The target is a bacterial DNA-binding protein, or possibly one domain of it, and the binder is a nanobody (VHH) of 121 residues.

Target sequence: MLERPDLSALLKELPPFVARTFPRFKELTGYSSRTVANLDCLGQGPKKRILLGNTVAYERESLIEWLEARSRTLS

Starting nanobody: QVQLVESGGGLVQAGGSLRLSCTASGYTGGPLIMAWYRQAPGKERELVAAINLVGMTNYADSVKGRFTISRDNTKNTVSLQMDSLKPEDTAVYYCNALGRGRGSREYNDFWGQGTQVTVSS

In silico complex, binder last:
Amino acid sequence: MLERPDLSALLKELPPFVARTFPRFKELTGYSSRTVANLDCLGQGPKKRILLGNTVAYERESLIEWLEARSRTLS
Amino acid sequence: QVQLVESGGGLVQAGGSLRLSCTASGYTGGPLIMAWYRQAPGKERELVAAINLVGMTNYADSVKGRFTISRDNTKNTVSLQMDSLKPEDTAVYYCNALGRGRGSREYNDFWGQGTQVTVSS
């Protein structure tokens, strides 16, 4: 009975690339930047990313898809 | 101009309930995050609860199970239902929002004026 949530409302309000240093990254995504960095090291992070200066930034569509895949609605 | 207008504070006995409300205006689109912070006399401001645009929530450990944050994206209103209140919850509660003000590309924090919550034992 668990469904993937639709998080697409965030796409219009996010920058095209969301850095791990984006303000309140944990409140925004539900994951600390450290947790996402660790998942990246395991090959389990959002698919499309870039180096933006000295930090990793995730393409917003890839970040949202990744969040949807890792989240479930509760009935 | 971004404005956050809070309401719902007051005096309540321990074990009682209050509901805080805050309406945000002046944003481009909706705020990415709306939150409640609190500051007791002599203490630093601390996060109480946050909710993002799609309803994901984050709570301080001290309020988990007692407080519930919610938002109405059509009105850009955030509410905090506070149940089982304790004297330790006494503080000024501030509404906060992260987003872009109208005409800006920058993501900034905006703050309300604060509303007093006093829990008597």

The site comprises target residues A9, L10, K12, E13 and K26 to T29 in helices, and L7, L14, P15, F22, P23, R24 and G30 in loops. Both chains are numbered sequentially, without an antibody numbering scheme. All structures and outcomes here are model predictions, not experimental results. Each mutant carries one swap and is compared with the parent, meaning the best design up to that point.

## Y107E

Y107E is predicted to reduce affinity sharply. In the parent, Y107 of the binder's CDR3 hydrogen-bonds to the backbone of target E13 and rests against P15 and F22. The mutant cannot be placed reliably on the target, so its contacts are unknown. Glutamate probably suits the spot poorly because it replaces an aromatic ring with a negative charge, next to nonpolar residues and an acidic one.

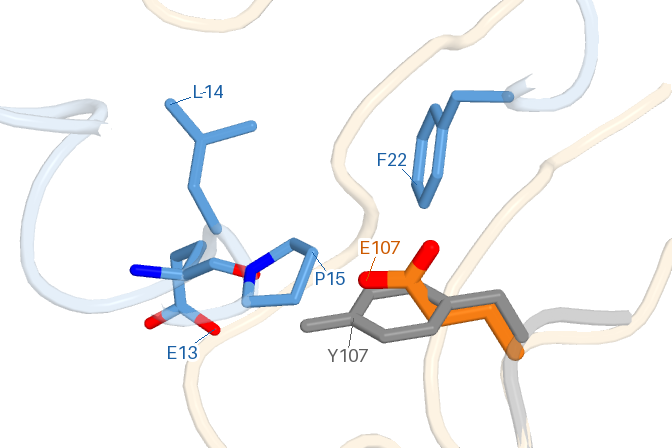
Y107E overlaid on the parent's pose near target E13, L14, P15 and F22, with the old side chain gray, the new one orange and target residues blue. In every panel, a dashed line is a polar contact in that particular model; some don't hold up in repeat predictions, and the text doesn't count them.

## N96S

For N96S, the computed result is parity with the parent. N96, at the start of CDR3, hydrogen-bonds to target R24, and serine does the same. Either small polar side chain appears able to partner the arginine. With no gain, the parent keeps N96.

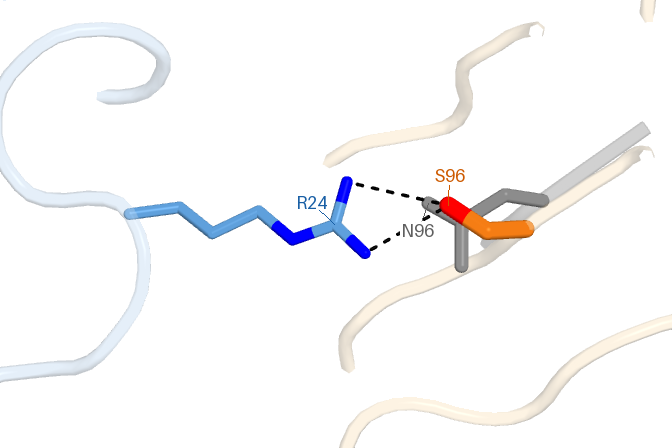
N96S beside target R24.

## Y107D

With Y107D, predicted binding worsens. No dependable model of the complex emerges. Like glutamate, aspartate lacks the ring that covers target P15 and F22 and brings a carboxylate toward E13, which may account for both losses. The available contacts do not say why the shorter acid costs less.

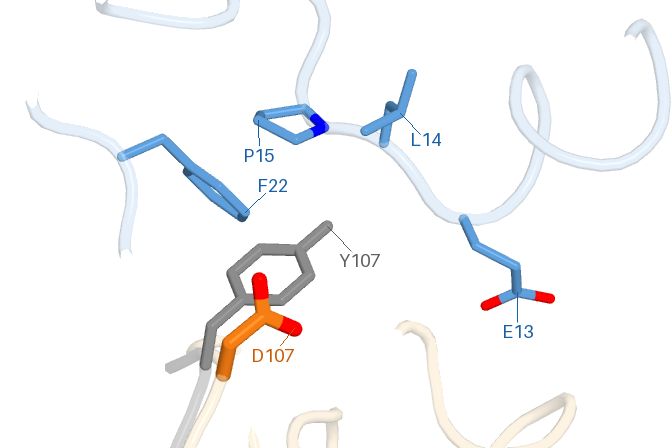
Y107D overlaid on the parent's pose near target E13, L14, P15 and F22.

## L98P

L98P seems to hurt modelled binding badly. The binder's L98, in CDR3, lies against target P23 and R24, and the position of the mutant on the target is uncertain. Proline has less nonpolar reach than leucine and also restricts the backbone, so lost contact and a distorted loop are both plausible causes.

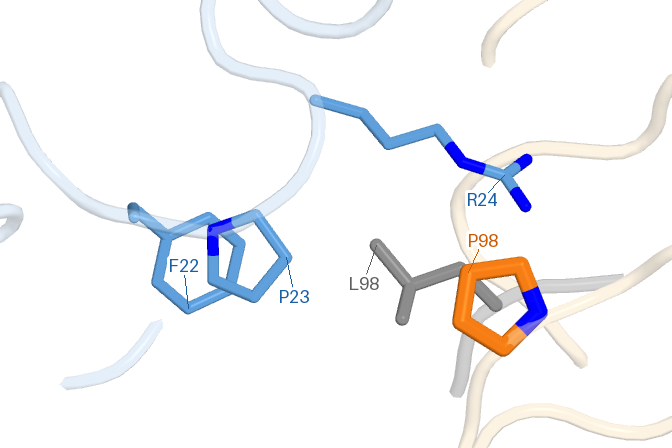
L98P overlaid on the parent's pose near target F22, P23 and R24.

## A50R

The A50R mutant is expected to bind worse than the parent. A50, at the start of CDR2, touches target E27 with its small side chain. Arginine could in principle form a salt bridge there, but the mutant yields no trustworthy binding geometry. The space is probably too tight for so long a residue, whatever its charge.

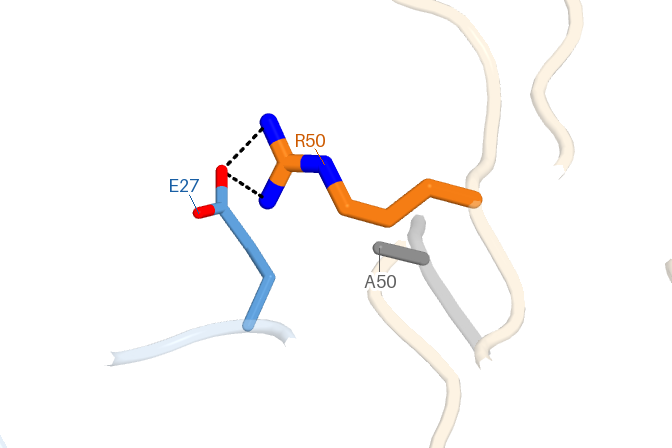
A50R beside target E27.

## G29S

Following G29S, the target is predicted to be bound about as well as before. G29 in the binder's CDR1 only grazes target E13, whereas serine contacts it more fully and adds a hydrogen bond. That bond brings no evident benefit, perhaps because it merely replaces one to water. The swap is not retained.

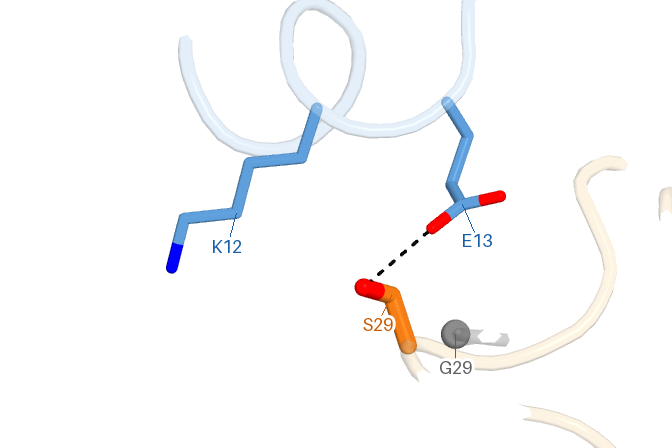
G29S near target K12 and E13.

## G30N

G30N is predicted to enhance affinity. G30, the next residue in the binder's CDR1, makes only marginal contact with target E13, while N30 hydrogen-bonds to it through the binder's backbone. In CDR2, N52 also gains a hydrogen bond to the backbone of target E27. Since the bond at position 30 uses the main chain, asparagine may help by settling a flexible loop into a suitable shape. This mutant becomes the parent.

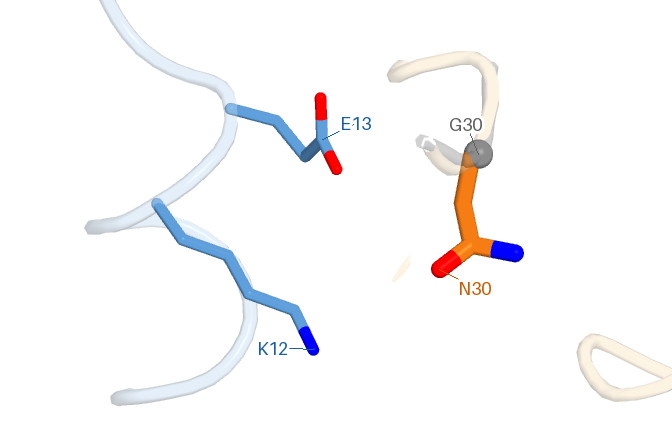
G30N near target K12 and E13.

## L98K

For L98K, the computed result is a large loss relative to the parent. Leucine's contacts with target P23 and R24 give way to a complex that cannot be modelled with confidence. Lysine leaves the backbone free, so proline's rigidity cannot be the whole story at this position. Both swaps remove a branched nonpolar side chain, and lysine additionally puts a positive charge near R24.

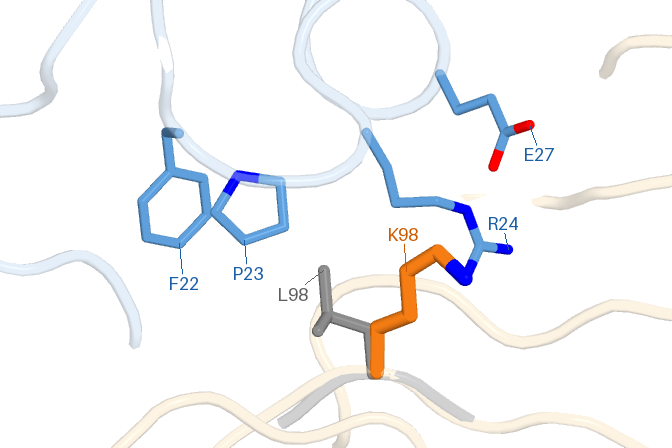
L98K overlaid on the parent's pose near target F22, P23, R24 and E27.

## A35Q

With A35Q, predicted binding worsens greatly. A35, at the end of CDR1, just brushes target R24, and the mutant has no well-defined placement. Slight contact need not mean spare room. Glutamine may crowd R24 or the binder residues around it.

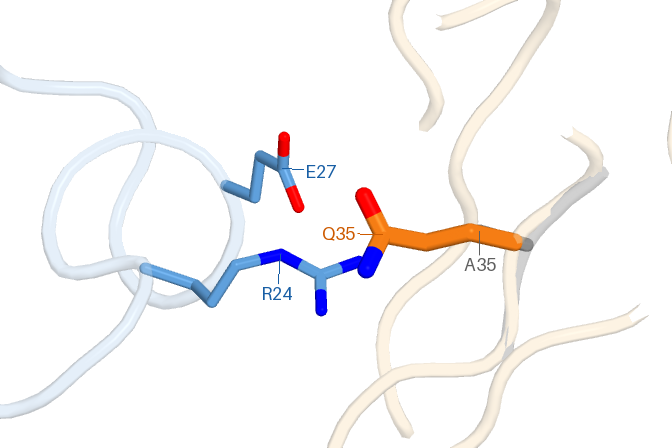
A35Q overlaid on the parent's pose near target R24 and E27.

## L98E

L98E seems to hurt modelled binding severely. Although glutamate is complementary in charge to target R24, no reliable arrangement of the two proteins results. Proline and both signs of charge all fare far worse than leucine, which suggests that nonpolar shape against target P23 and R24 is what matters here.

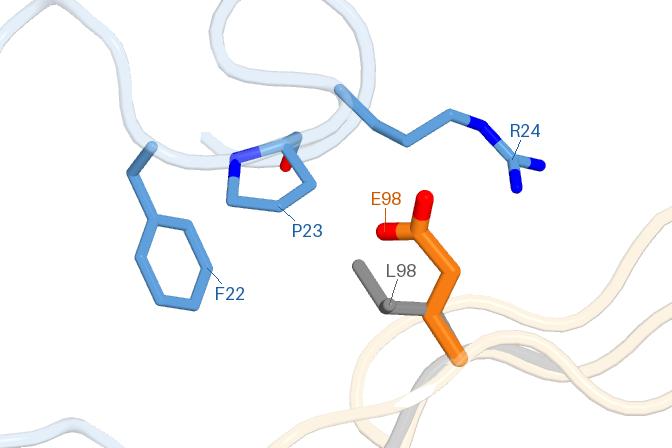
L98E overlaid on the parent's pose near target F22, P23 and R24.

## D109E

The D109E mutant is expected to bind much as the parent does. D109 in CDR3 forms a salt bridge with target R24, and glutamate preserves it. The pairing apparently tolerates an extra methylene group, perhaps because both side chains can adjust. The parent retains D109.

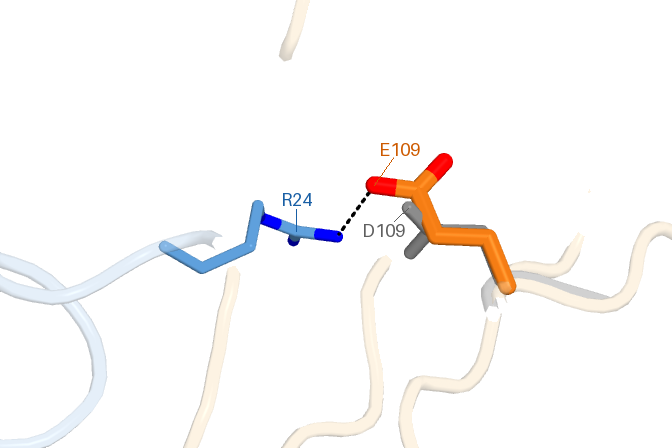
D109E beside target R24.

## L32Y

Following L32Y, the target is predicted to be bound far more weakly. The binder's L32, in CDR1, nestles among target E13, L14, F22 and L28, a largely hydrophobic group. The tyrosine mutant does not settle into a credible complex. Its larger, rigid ring and polar hydroxyl probably do not fit a space that leucine already fills.

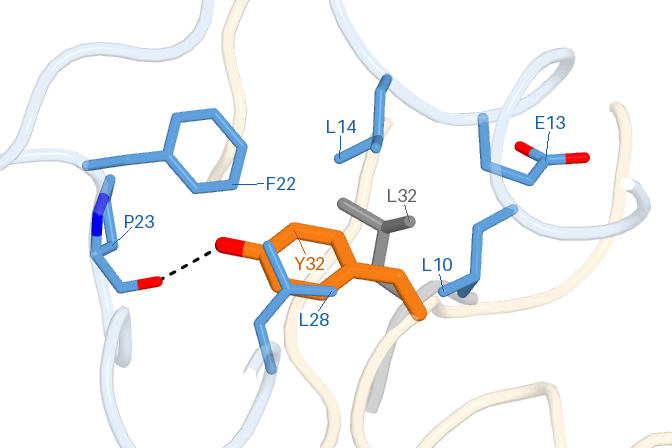
L32Y among target L10, E13, L14, F22, P23 and L28.

## L53Y

L53Y is predicted to reduce affinity. L53 in CDR2 leans on target A9, L10 and E13, and tyrosine meets the same residues. Elsewhere, the binder's framework residue Y37 gains a hydrogen bond to target R24, while N52 loses its bond to the backbone of E27. The bulkier ring may shift the binder slightly on the helix, although the contacts alone do not establish the cause of the loss.

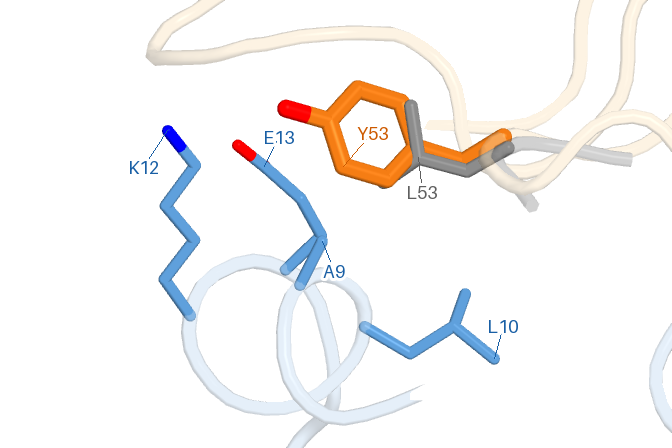
L53Y near target A9, L10, K12 and E13.

## Y107M

For Y107M, the computed result is a loss relative to the parent. Tyrosine touches target E13, P15 and F22 and hydrogen-bonds to the E13 backbone, whereas methionine keeps only the F22 contact. A new hydrogen bond from binder Y37 to target R24 does not make up the difference. Because this uncharged swap also loses, the position seems to depend on tyrosine's broad ring and hydrogen bonding, beyond simply excluding acids.

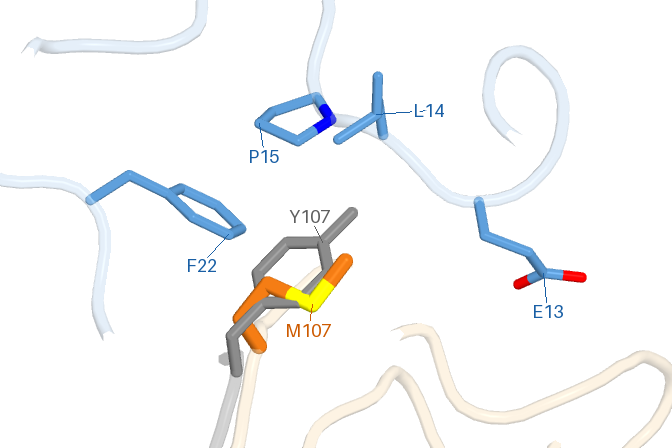
Y107M near target E13, L14, P15 and F22.

## R100Y

With R100Y, predicted binding worsens. R100 in CDR3 forms a salt bridge with target E13, and tyrosine finds no lasting contact with the target in its place. The bond from binder N52 to the backbone of target E27 is also lost. A long, positively charged side chain appears to suit this polar end of the helix better than an aromatic one.

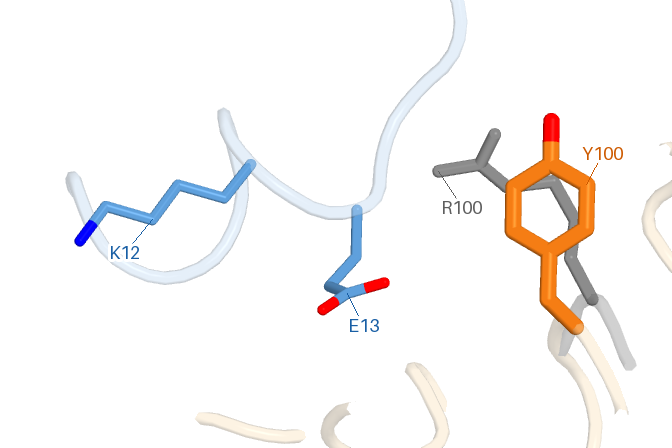
R100Y near target K12 and E13.

## L53R

L53R seems to hurt modelled binding heavily. Leucine's neighbours on the target are A9, L10 and E13, but the chance of pairing arginine with E13 does not produce a convincing complex. Taken with L53Y, this suggests that the helix face prefers a compact aliphatic residue, and that a charge over A9 and L10 is especially costly.

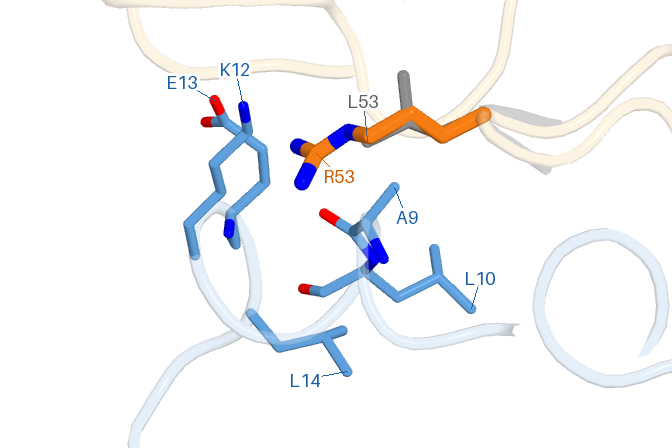
L53R overlaid on the parent's pose near target A9, L10, K12, E13 and L14.

## M56L

The M56L mutant is expected to bind better than the parent. Methionine and leucine at this CDR2 position both lie against target T29. Leucine is less flexible and may give up less freedom on binding, but the contacts show no clear reason for the gain. The bond from binder N52 to the backbone of target E27 disappears here too, so its loss does not by itself mark a poorer design. This mutant, carrying G30N/M56L, becomes the parent.

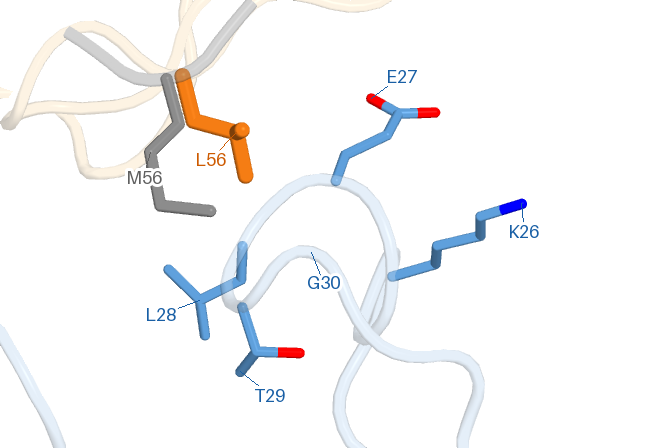
M56L near target K26, E27, L28, T29 and G30.

## A50S

Following A50S, the target is predicted to be bound more tightly. Where alanine only touches target E27, serine hydrogen-bonds to it. The contrast with A50R suggests that this glutamate is best met by a polar group that adds very little bulk. The swap is kept.

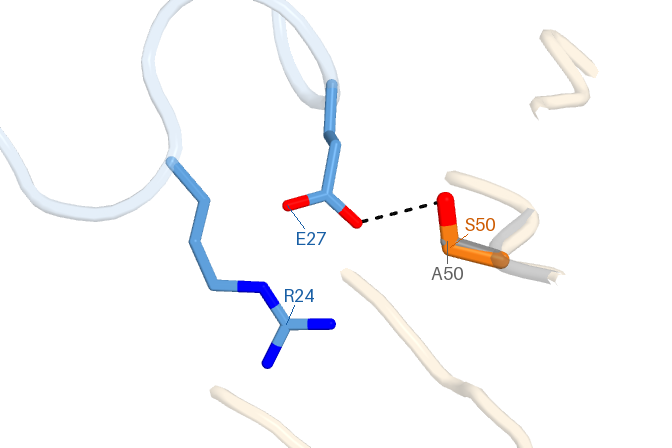
A50S near target R24 and E27.

## The resulting design

The best design overall is G30N/A50S/M56L. Its predicted binding is far better than that of the starting nanobody, and its interface is modelled with confidence.

Final sequence: QVQLVESGGGLVQAGGSLRLSCTASGYTGNPLIMAWYRQAPGKERELVASINLVGLTNYADSVKGRFTISRDNTKNTVSLQMDSLKPEDTAVYYCNALGRGRGSREYNDFWGQGTQVTVSS

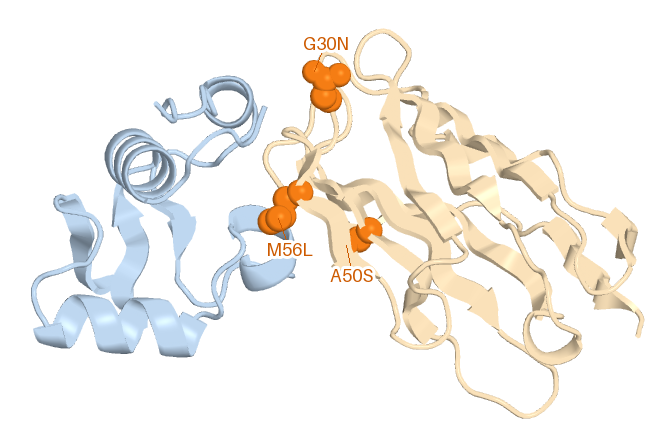
The whole final complex, with the target pale blue, the binder pale orange and the side chains that differ from the start shown as orange spheres.

## What the target wants from a binder

The predictions favor closely fitting nonpolar side chains over the target's hydrophobic surface. Binder L32 sits among target L14, F22 and L28, L53 covers A9 and L10, and L98 meets P23. Leucine outperforms every replacement tried at these positions. Binder Y107 is favored for spanning target P15 and F22 while bonding to the E13 backbone. Binder I33 against target R24, E27 and L28, V54 against L7 and L10, and the N52 bond to the L28 backbone persist from the start, but are untested. Leucine is preferred to methionine at binder position 56, although it is not among the main contacts in the final model.

The target's charged residues call for polar partners of suitable size. R24 accepts asparagine or serine at binder position 96 and either acid at 109. Target E27 favors serine at position 50, and E13 bonds to the backbone of binder N30. Arginine is preferred to tyrosine at position 100, though in the final model it bonds to the backbone of target K12 in place of the earlier E13 salt bridge.

The predictions argue against larger residues at binder positions 32, 35 and 53, arginine at 50, proline or a charge at 98, and acids or methionine at 107. In these mutants, a nearby opposite charge on the target never rescues a swap that adds bulk or removes a nonpolar contact.